# Editing a nanobody against an X8 domain-containing protein

The surface this nanobody covers is a patch of helices and loops on an X8 domain-containing protein, where acidic and polar side chains sit among hydrophobic ones. All structures and binding outcomes here are computed, not measured.

Target: MAKSTSSLVFLFIFPLLLSCNNLGRNVKFAYGLEAQKSWCVAKPSSSDSTLENNIQYACSILGDCKMIQPGGSCFDPNNLLNHASVVMNQYYAFSGGNGWNCYFAGSGLIAVSDPSYDNCKYA

Starting nanobody: QVQLVETGGGLVQPGGSLKLSCAASGSISSINLMGWYRQAPGKQRELVATMWRGGFTDSEDSVKGRFTISRDNAKNTVYLQMNSLKPEDTAVYYCNALNLRGSARDYWGQGTQVTVSS

Co-folded model of the target and the binder:
């Protein structure tokens, strides 16, 4: 019955290291890692004027925001929070996905779960 | 409530020009985006050109360089200047306005026919 006591210690240590890596979205135990994909979304507390400015800025850099207009895959739900989040993320991905690309005057929120829905694919 | 009135449609020869107007009235202070869609017989309605409140514009690739959207904020009117018209531009052109604040809404005009034929 006492098989693999040494293996259990090794397995417990090994899973803990893996758990730290899995729990370590913001914890870096391995040298030179940042493999987890992230997205930029708008903070729900953002004012309408901030969200409008974010759309204007992101769209002017991207040169194409048809995805958040009628007939676009990200048009629904038709509201500022959704539309701003989609184009802020498009800008974030276009710009290289660095943390400062999601600042948006303090209105950007880094997400580590894919916020895509239905036919709306976040880049 | 927002009302959209389109004018400027008609019959034109290939290579000709038309200017469409869309005047908005009513509760317009929160309109984020205005512009033009078109629907040809047997086709889905498609985006032609739109203008965001901040001045950024989007347009369909097939009309770039030929169609120009502009606005007059004092008249709450957007315009579509259509140059170098082709038979494939024949459609009903609809004005659209988006309100994204609160209970967001989109508004549509009744449409104006544009026919490009010799």
């Amino acid at each position: 019955m006492a098989k693999s006591t040494s293996s259990l210690v090794f397995l417990f240590i090994f899973p803990l290291l893996l758990s730290c890596n899995n729990l370590g979205r913001n914890v870096k135990f391995a040298y030179g890692l940042e493999a987890q994909k992230s997205w930029c979304v708008a903070k729900p507390s953002s004012s309408d004027s901030t969200l409008e400015n974010n759309i204007q800025y992101a769209c002017s850099i991207l040169g194409d925001c048809k995805m958040i207009q009628p007939g676009g895959s990200c048009f629904d739900p038709n509201n500022l929070l959704n539309h701003a989040s989609v184009v802020m993320n498009q800008y974030y991905a276009f710009s290289g996905g660095n943390g400062w690309n999601c600042y948006f005057a303090g209105s950007g929120l880094i997400a580590v779960s894919d916020p895509s829905y239905d036919n709306c694919k976040y880049a | 409530q927002v009302q959209l009135v389109e004018t400027g449609g008609g019959l034109v020869q290939p290579g000709g020009s038309l200017k469409l107007s869309c005047a908005a009235s009513g509760s317009i202070s929160s309109i984020n985006l205005m512009g033009w869609y078109r629907q040809a017989p047997g086709k889905q309605r498609e985006l032609v050109a739109t203008m965001w409140r901040g001045g950024f514009t989007d347009s369909e690739d097939s009309v770039k360089g030929r169609f120009t959207i502009s606005r007059d904020n004092a008249k709450n009117t957007v315009y579509l200047q259509m140059n170098s018209l082709k038979p494939e531009d024949t459609a009903v052109y609809y004005c659209n306005a988006l309100n994204l604040r609160g209970s967001a809404r989109d508004y549509w005009g009744q449409g104006t026919q544009v026919t490009v034929s010799s």

Numbering runs sequentially along each chain, not by an antibody scheme. Edits always belong to the binder. Each variant is made from, and compared with, the working design: the best so far, initially the starting nanobody.

## A104H

Problem: Is the A104H variant predicted to bind the target more weakly than the working design, or more strongly?

Solution: More strongly, by prediction. In CDR3, alanine rests against target N78, whereas histidine finds no lasting partner, so the contacts do not explain the gain. A104H is carried forward.

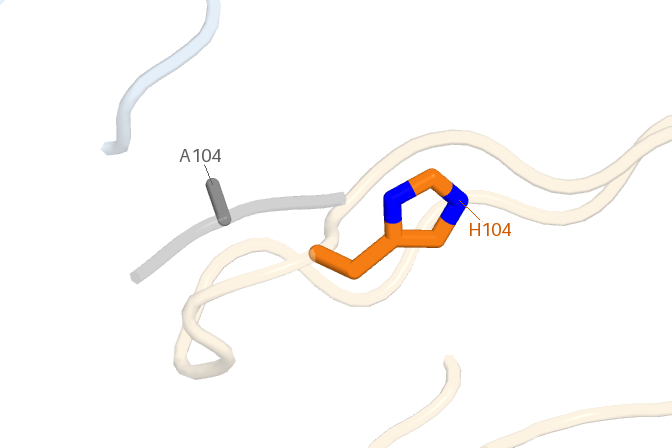
A104H, with the old binder overlaid on the new pose, the old side chain gray and the new orange; target residues, blue elsewhere, are too distant to appear. In every panel, a dashed line is a polar contact in that particular model; the text follows the consensus of the predictions, so the two can differ.

## N32T

Problem: Does N32T compromise predicted binding relative to the working design?

Solution: Yes, predicted binding falls. This CDR1 asparagine hydrogen-bonds to target E52, while the shorter threonine only leans on it. The lost bond may account for the cost in this setting. The edit is set aside.

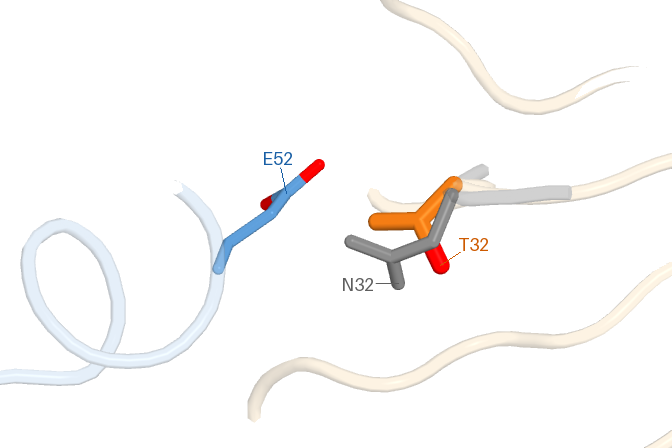
N32T beside target E52.

## L33Q

Problem: Would L33Q be expected to hurt how this binder sticks to the target?

Solution: Yes, it is predicted to hurt badly. The CDR1 leucine lies against target Q69, and glutamine hydrogen-bonds to it instead. The bond apparently cannot replace a snug fit, perhaps because burying an amide means stripping away its water. Leucine stays.

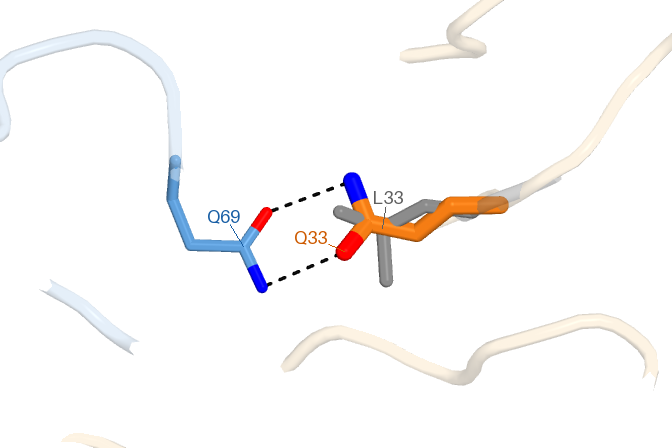
L33Q beside target Q69.

## F56L/L100K

Problem: True or false: F56L/L100K is predicted to make the nanobody a weaker binder.

Solution: True, it is predicted to be much weaker, with no reliable pose. F56 in CDR2 covers target C59, S60 and G63, and L100 in CDR3 meets target L80. Losing a broad ring or putting charge beside a leucine could each be responsible. Neither edit is kept.

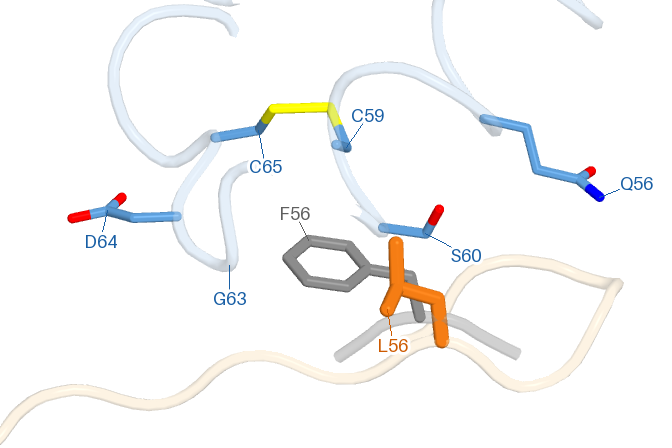
F56L overlaid on the earlier pose, near target C59, S60 and G63.

## R105T

Problem: Is the R105T variant predicted to bind more weakly or more strongly?

Solution: Much more weakly, by prediction. The CDR3 arginine lies along target N78 and N79 and hydrogen-bonds to the N78 backbone. Threonine holds no stable contact, presumably being too short to reach this loop. Arginine stays.

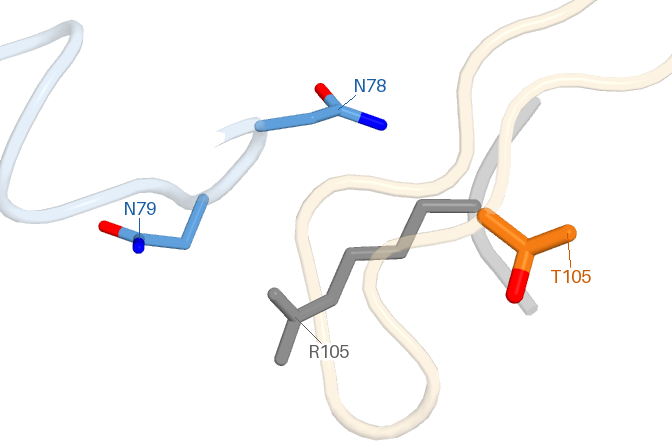
R105T near target N78 and N79.

## L100F/R101K/R105P/D106S

Problem: Does L100F/R101K/R105P/D106S compromise modelled binding?

Solution: Yes, severely, in the model. Within CDR3, F100 extends from target L80 to I55 and H83, but K101 loses arginine's salt bridge to target E52. P105 only grazes target N78, and S106 gives up aspartate's faint contacts. The polar losses may outweigh the added packing, and all four edits are dropped.

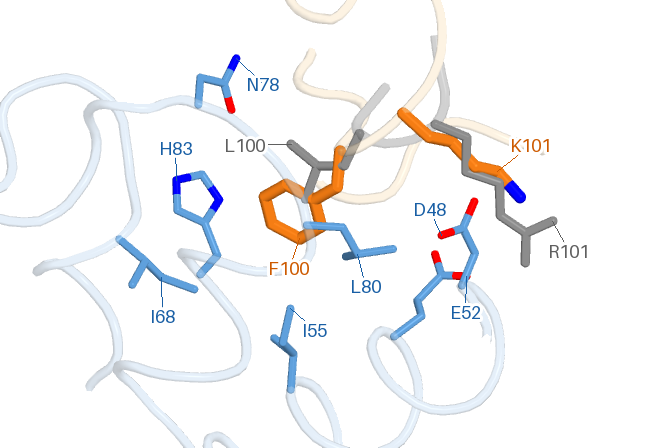
L100F and R101K among target D48, E52, I55, L80 and H83.

## F56Y/N96G

Problem: Would F56Y/N96G hurt the binder's predicted hold on the target?

Solution: Yes, a large loss is predicted. Y56 retains the ring's contacts and adds hydrogen bonds to the backbone of target G63 and D64. In CDR3, G96 loses asparagine's slight touch on target P70, while binder L98 and L100 slip off target F75 and L80. Glycine may loosen the loop, though neither edit is isolated. The pair is discarded.

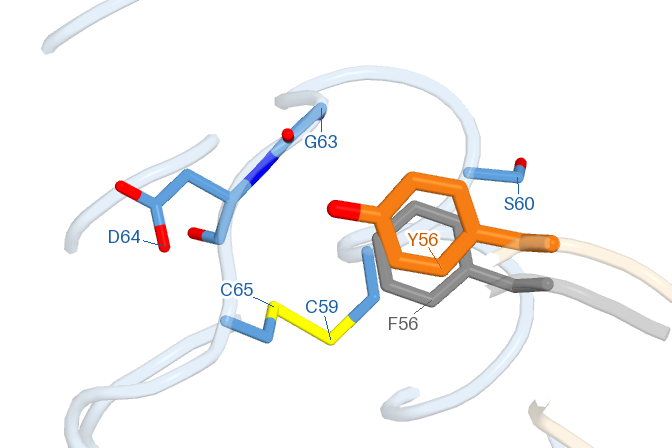
F56Y near target C59, S60, G63 and D64.

## R101K

Problem: True or false: R101K is predicted to make the nanobody a weaker binder.

Solution: True, it is expected to be weaker. Lysine keeps both the packing on target D48 and the salt bridge to E52, and binder L100 even gains a backbone bond to target L80. The contacts leave the loss unexplained, though arginine's broad, flat head may suit this acidic spot better. R101 stays.

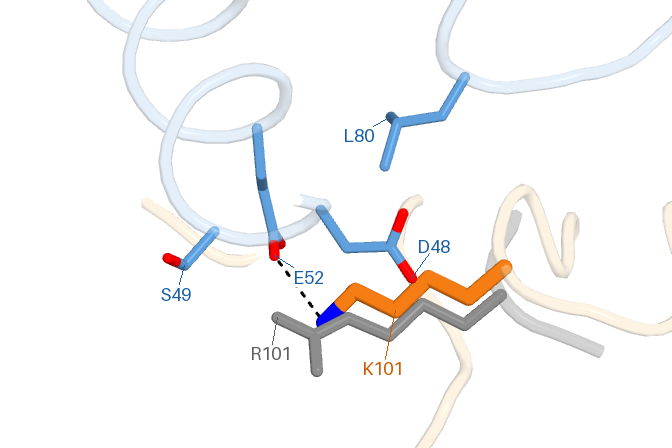
R101K near target D48, S49, E52 and L80.

## T50N/D58S/L98Q/R101K

Problem: Is T50N/D58S/L98Q/R101K expected to bind more weakly or more strongly?

Solution: Far more weakly, the model suggests, and no pose is dependable. In CDR2, T50 and D58 both hydrogen-bond to target Q69, with D58 also bonding to the target C65 backbone. L98 covers target P70 and F75. Disturbing these probably compounds the cost of R101K, and nothing is kept.

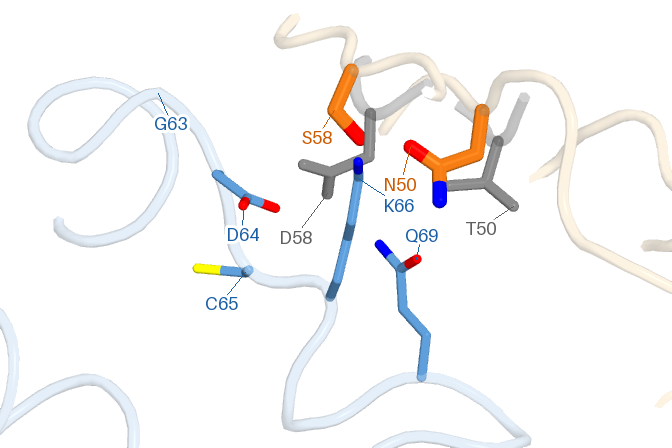
D58S and T50N near target C65, K66 and Q69.

## G54F/D58N/L100S/G102R

Problem: Does G54F/D58N/L100S/G102R compromise computed binding?

Solution: Yes, predicted binding drops sharply. F54 in CDR2 settles on target Q56, and the previously idle CDR3 position 102 gains a salt bridge to target D48. N58 removes a like-charge pairing with target D64 but loses the bonds to C65 and Q69, while S100 scarcely reaches target L80. The new contacts seem not to repay those losses, so the variant is dropped.

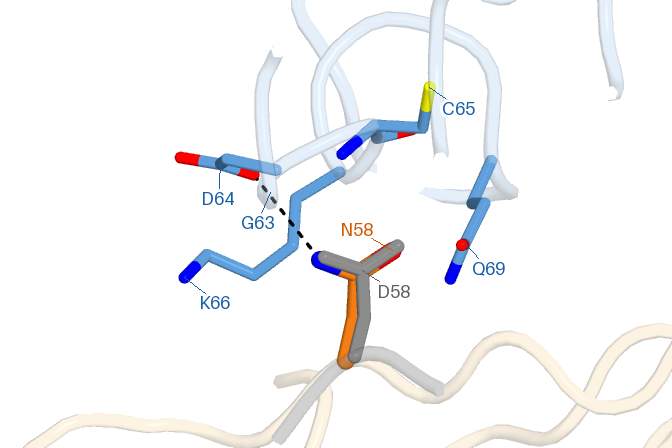
D58N near target D64, C65, K66 and Q69.

## S59T/R101Y

Problem: Would S59T/R101Y be expected to hurt how the binder sticks?

Solution: Yes, it is predicted to hurt greatly. CDR2 position 59 loses its backbone hydrogen bond to target K66. Y101 sits against target D48 and L80 but offers E52 only a neutral hydrogen bond in place of a salt bridge. Either change could matter, and neither is kept.

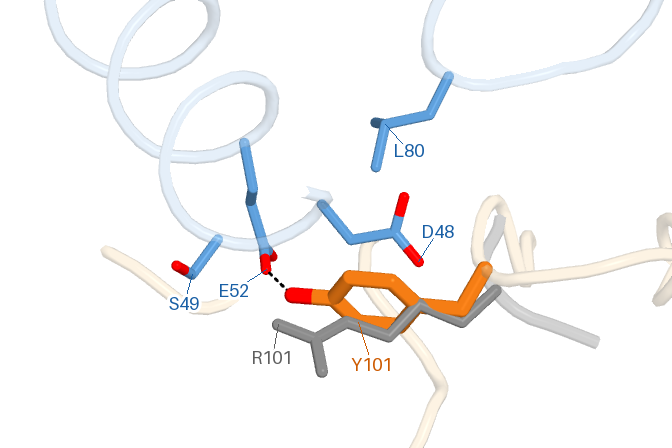
R101Y near target D48, E52 and L80.

## N32T/G54L/L98N/S103D

Problem: True or false: N32T/G54L/L98N/S103D is predicted to make the nanobody a weaker binder.

Solution: False, it is predicted to be stronger. Where glycine hardly meets target Q56, L54 lies across the helix at E52, N53 and Q56. N98 trades packing on target P70 and F75 for a hydrogen bond to N78, and binder L100 spreads onto target N78 and N79. CDR3 position 103 still has no regular partner.

T32 again just leans on target E52. Since N32T loses ground alone, the other edits probably compensate, though none can be singled out. All four are carried forward.

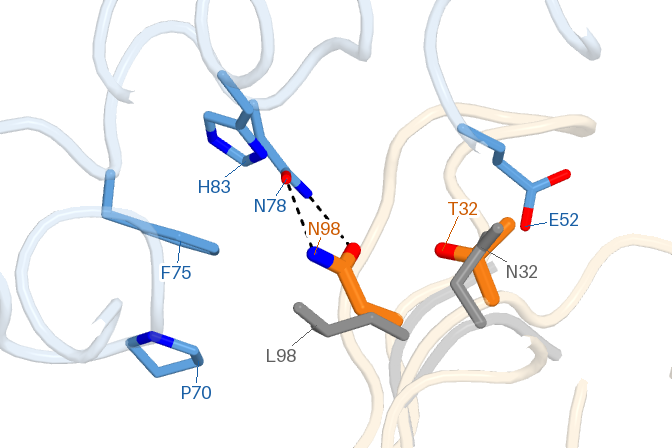
L98N and N32T with target E52, P70, F75 and N78.

## G55V/N98Y/R101G/H104Y

Problem: Is G55V/N98Y/R101G/H104Y predicted to bind more weakly or more strongly?

Solution: Much more weakly, as modelled, with no trustworthy pose. Glycine removes the R101 side chain that bridges to target E52. Tyrosines replace N98 and H104, both now bonded to target N78, and valine adds bulk in CDR2 beside target Q56. Blame cannot be divided, and the working design stands.

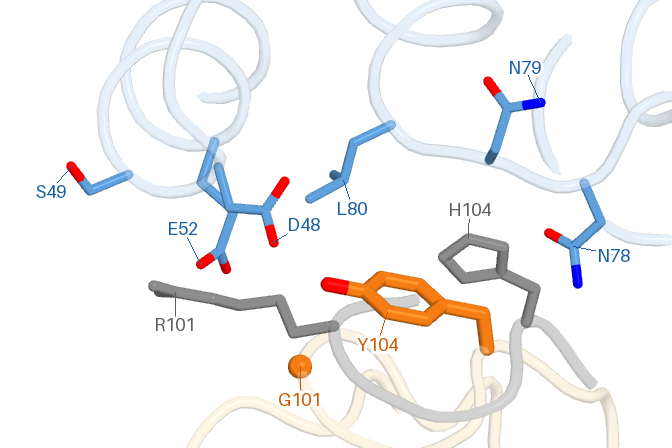
H104Y and R101G overlaid on the earlier pose, near target D48, E52, N78 and L80.

## L100T/D106N

Problem: Does L100T/D106N compromise predicted binding?

Solution: No, it roughly matches the working design in prediction. T100 keeps target N78 and L80 but lets go of N79 and H83. N106 rests on target F75 as aspartate does, and binder N98 joins it there. The small changes may balance, and the edits are not adopted.

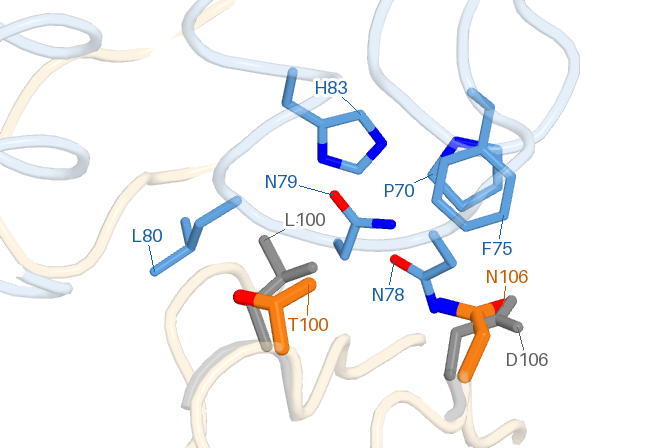
L100T and D106N near target F75, N78, N79, L80 and H83.

## W52F/F56Y

Problem: Would W52F/F56Y hurt the binder's modelled hold?

Solution: No, it is predicted to help. In CDR2, F52 covers target I55, I68 and Q69 just as tryptophan does. Y56 keeps its place over target C59, S60 and G63 and adds bonds to the G63 and D64 backbone. Those bonds may contribute, but they also form in F56Y/N96G, where a large loss is predicted, so context seems to matter. Both edits are carried forward.

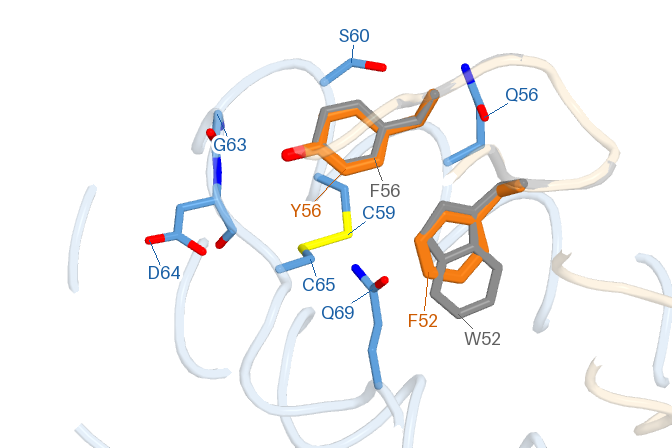
F56Y and W52F near target C59, S60, G63, D64 and Q69.

## F52E

Problem: True or false: F52E is predicted to make the nanobody a weaker binder.

Solution: True, predicted binding is far weaker, and the model finds no convincing pose. The ring lies on target I55, I68 and Q69. Glutamate would bring a charge to this largely oily patch, near the target's own acidic E52, which plausibly explains the loss. Phenylalanine stays.

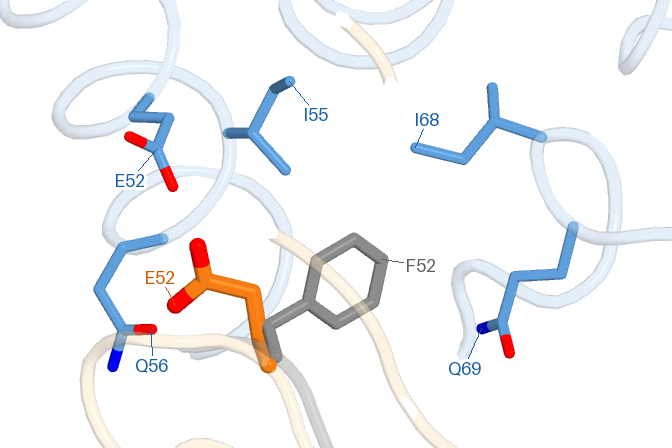
F52E overlaid on the earlier pose, near target E52, I55, I68 and Q69.

## L33I/G55N/S59A/D106R

Problem: Is L33I/G55N/S59A/D106R expected to bind more weakly or more strongly?

Solution: Far more weakly, by prediction. I33 only brushes target Q69, and N55 loses glycine's backbone bond to target Q56. A59 keeps the backbone bond to target K66, and R106 still meets target F75. Binder Y56 also loses its bond to target G63, and framework W108 leaves target P70, suggesting a broadly poorer fit. None is kept.

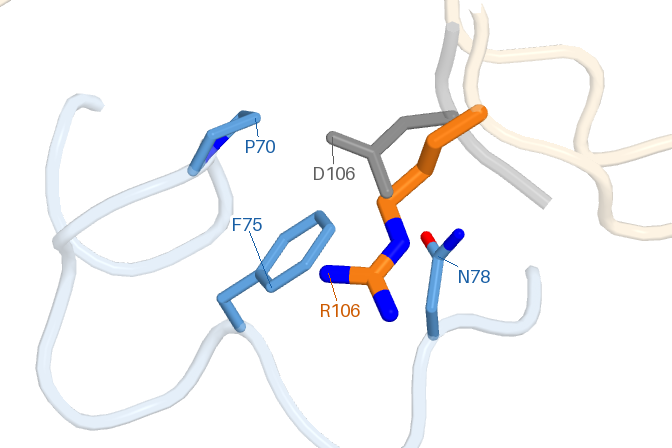
D106R near target P70, F75 and N78.

## What this target wants from a binder

The best design carries N32T/W52F/G54L/F56Y/L98N/S103D/A104H and is predicted to bind far better than the start, with a confidently modelled interface.

Final nanobody: QVQLVETGGGLVQPGGSLKLSCAASGSISSITLMGWYRQAPGKQRELVATMFRLGYTDSEDSVKGRFTISRDNAKNTVYLQMNSLKPEDTAVYYCNANNLRGDHRDYWGQGTQVTVSS

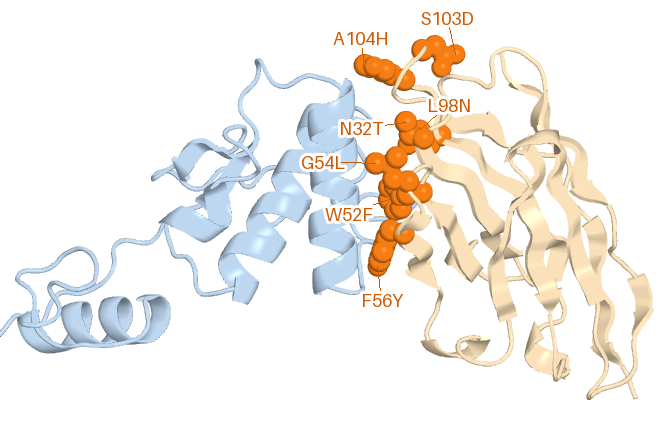
The final complex, with the target pale blue, the binder pale orange and the side chains that differ from the start as orange spheres.

The predictions favor an aromatic ring at binder position 52, over target I55 and I68, and another at 56, over target C59, S60 and G63. They favor leucine at 33 against target Q69 and arginine at 101 beside target D48 and E52. Arginine is also preferred at 105, although it is not among the final design's contacts.

The best model also places binder L54 on the target helix, and N98 and L100 around target N78 to L80, with threonine apparently tolerable at 100. Binder T50, D58 and S59 hydrogen-bond to the target loop from C65 to Q69, while framework Y37, L47 and W108 support the interface around target K66 to P70. Support for these choices is less direct, since none is tested alone.

The predictions argue against an acid at 52, glutamine at 33, a short side chain at 105 and even lysine at 101. They also caution against trading a close fit or an established hydrogen bond for new contacts, which can appear even as modelled binding falls.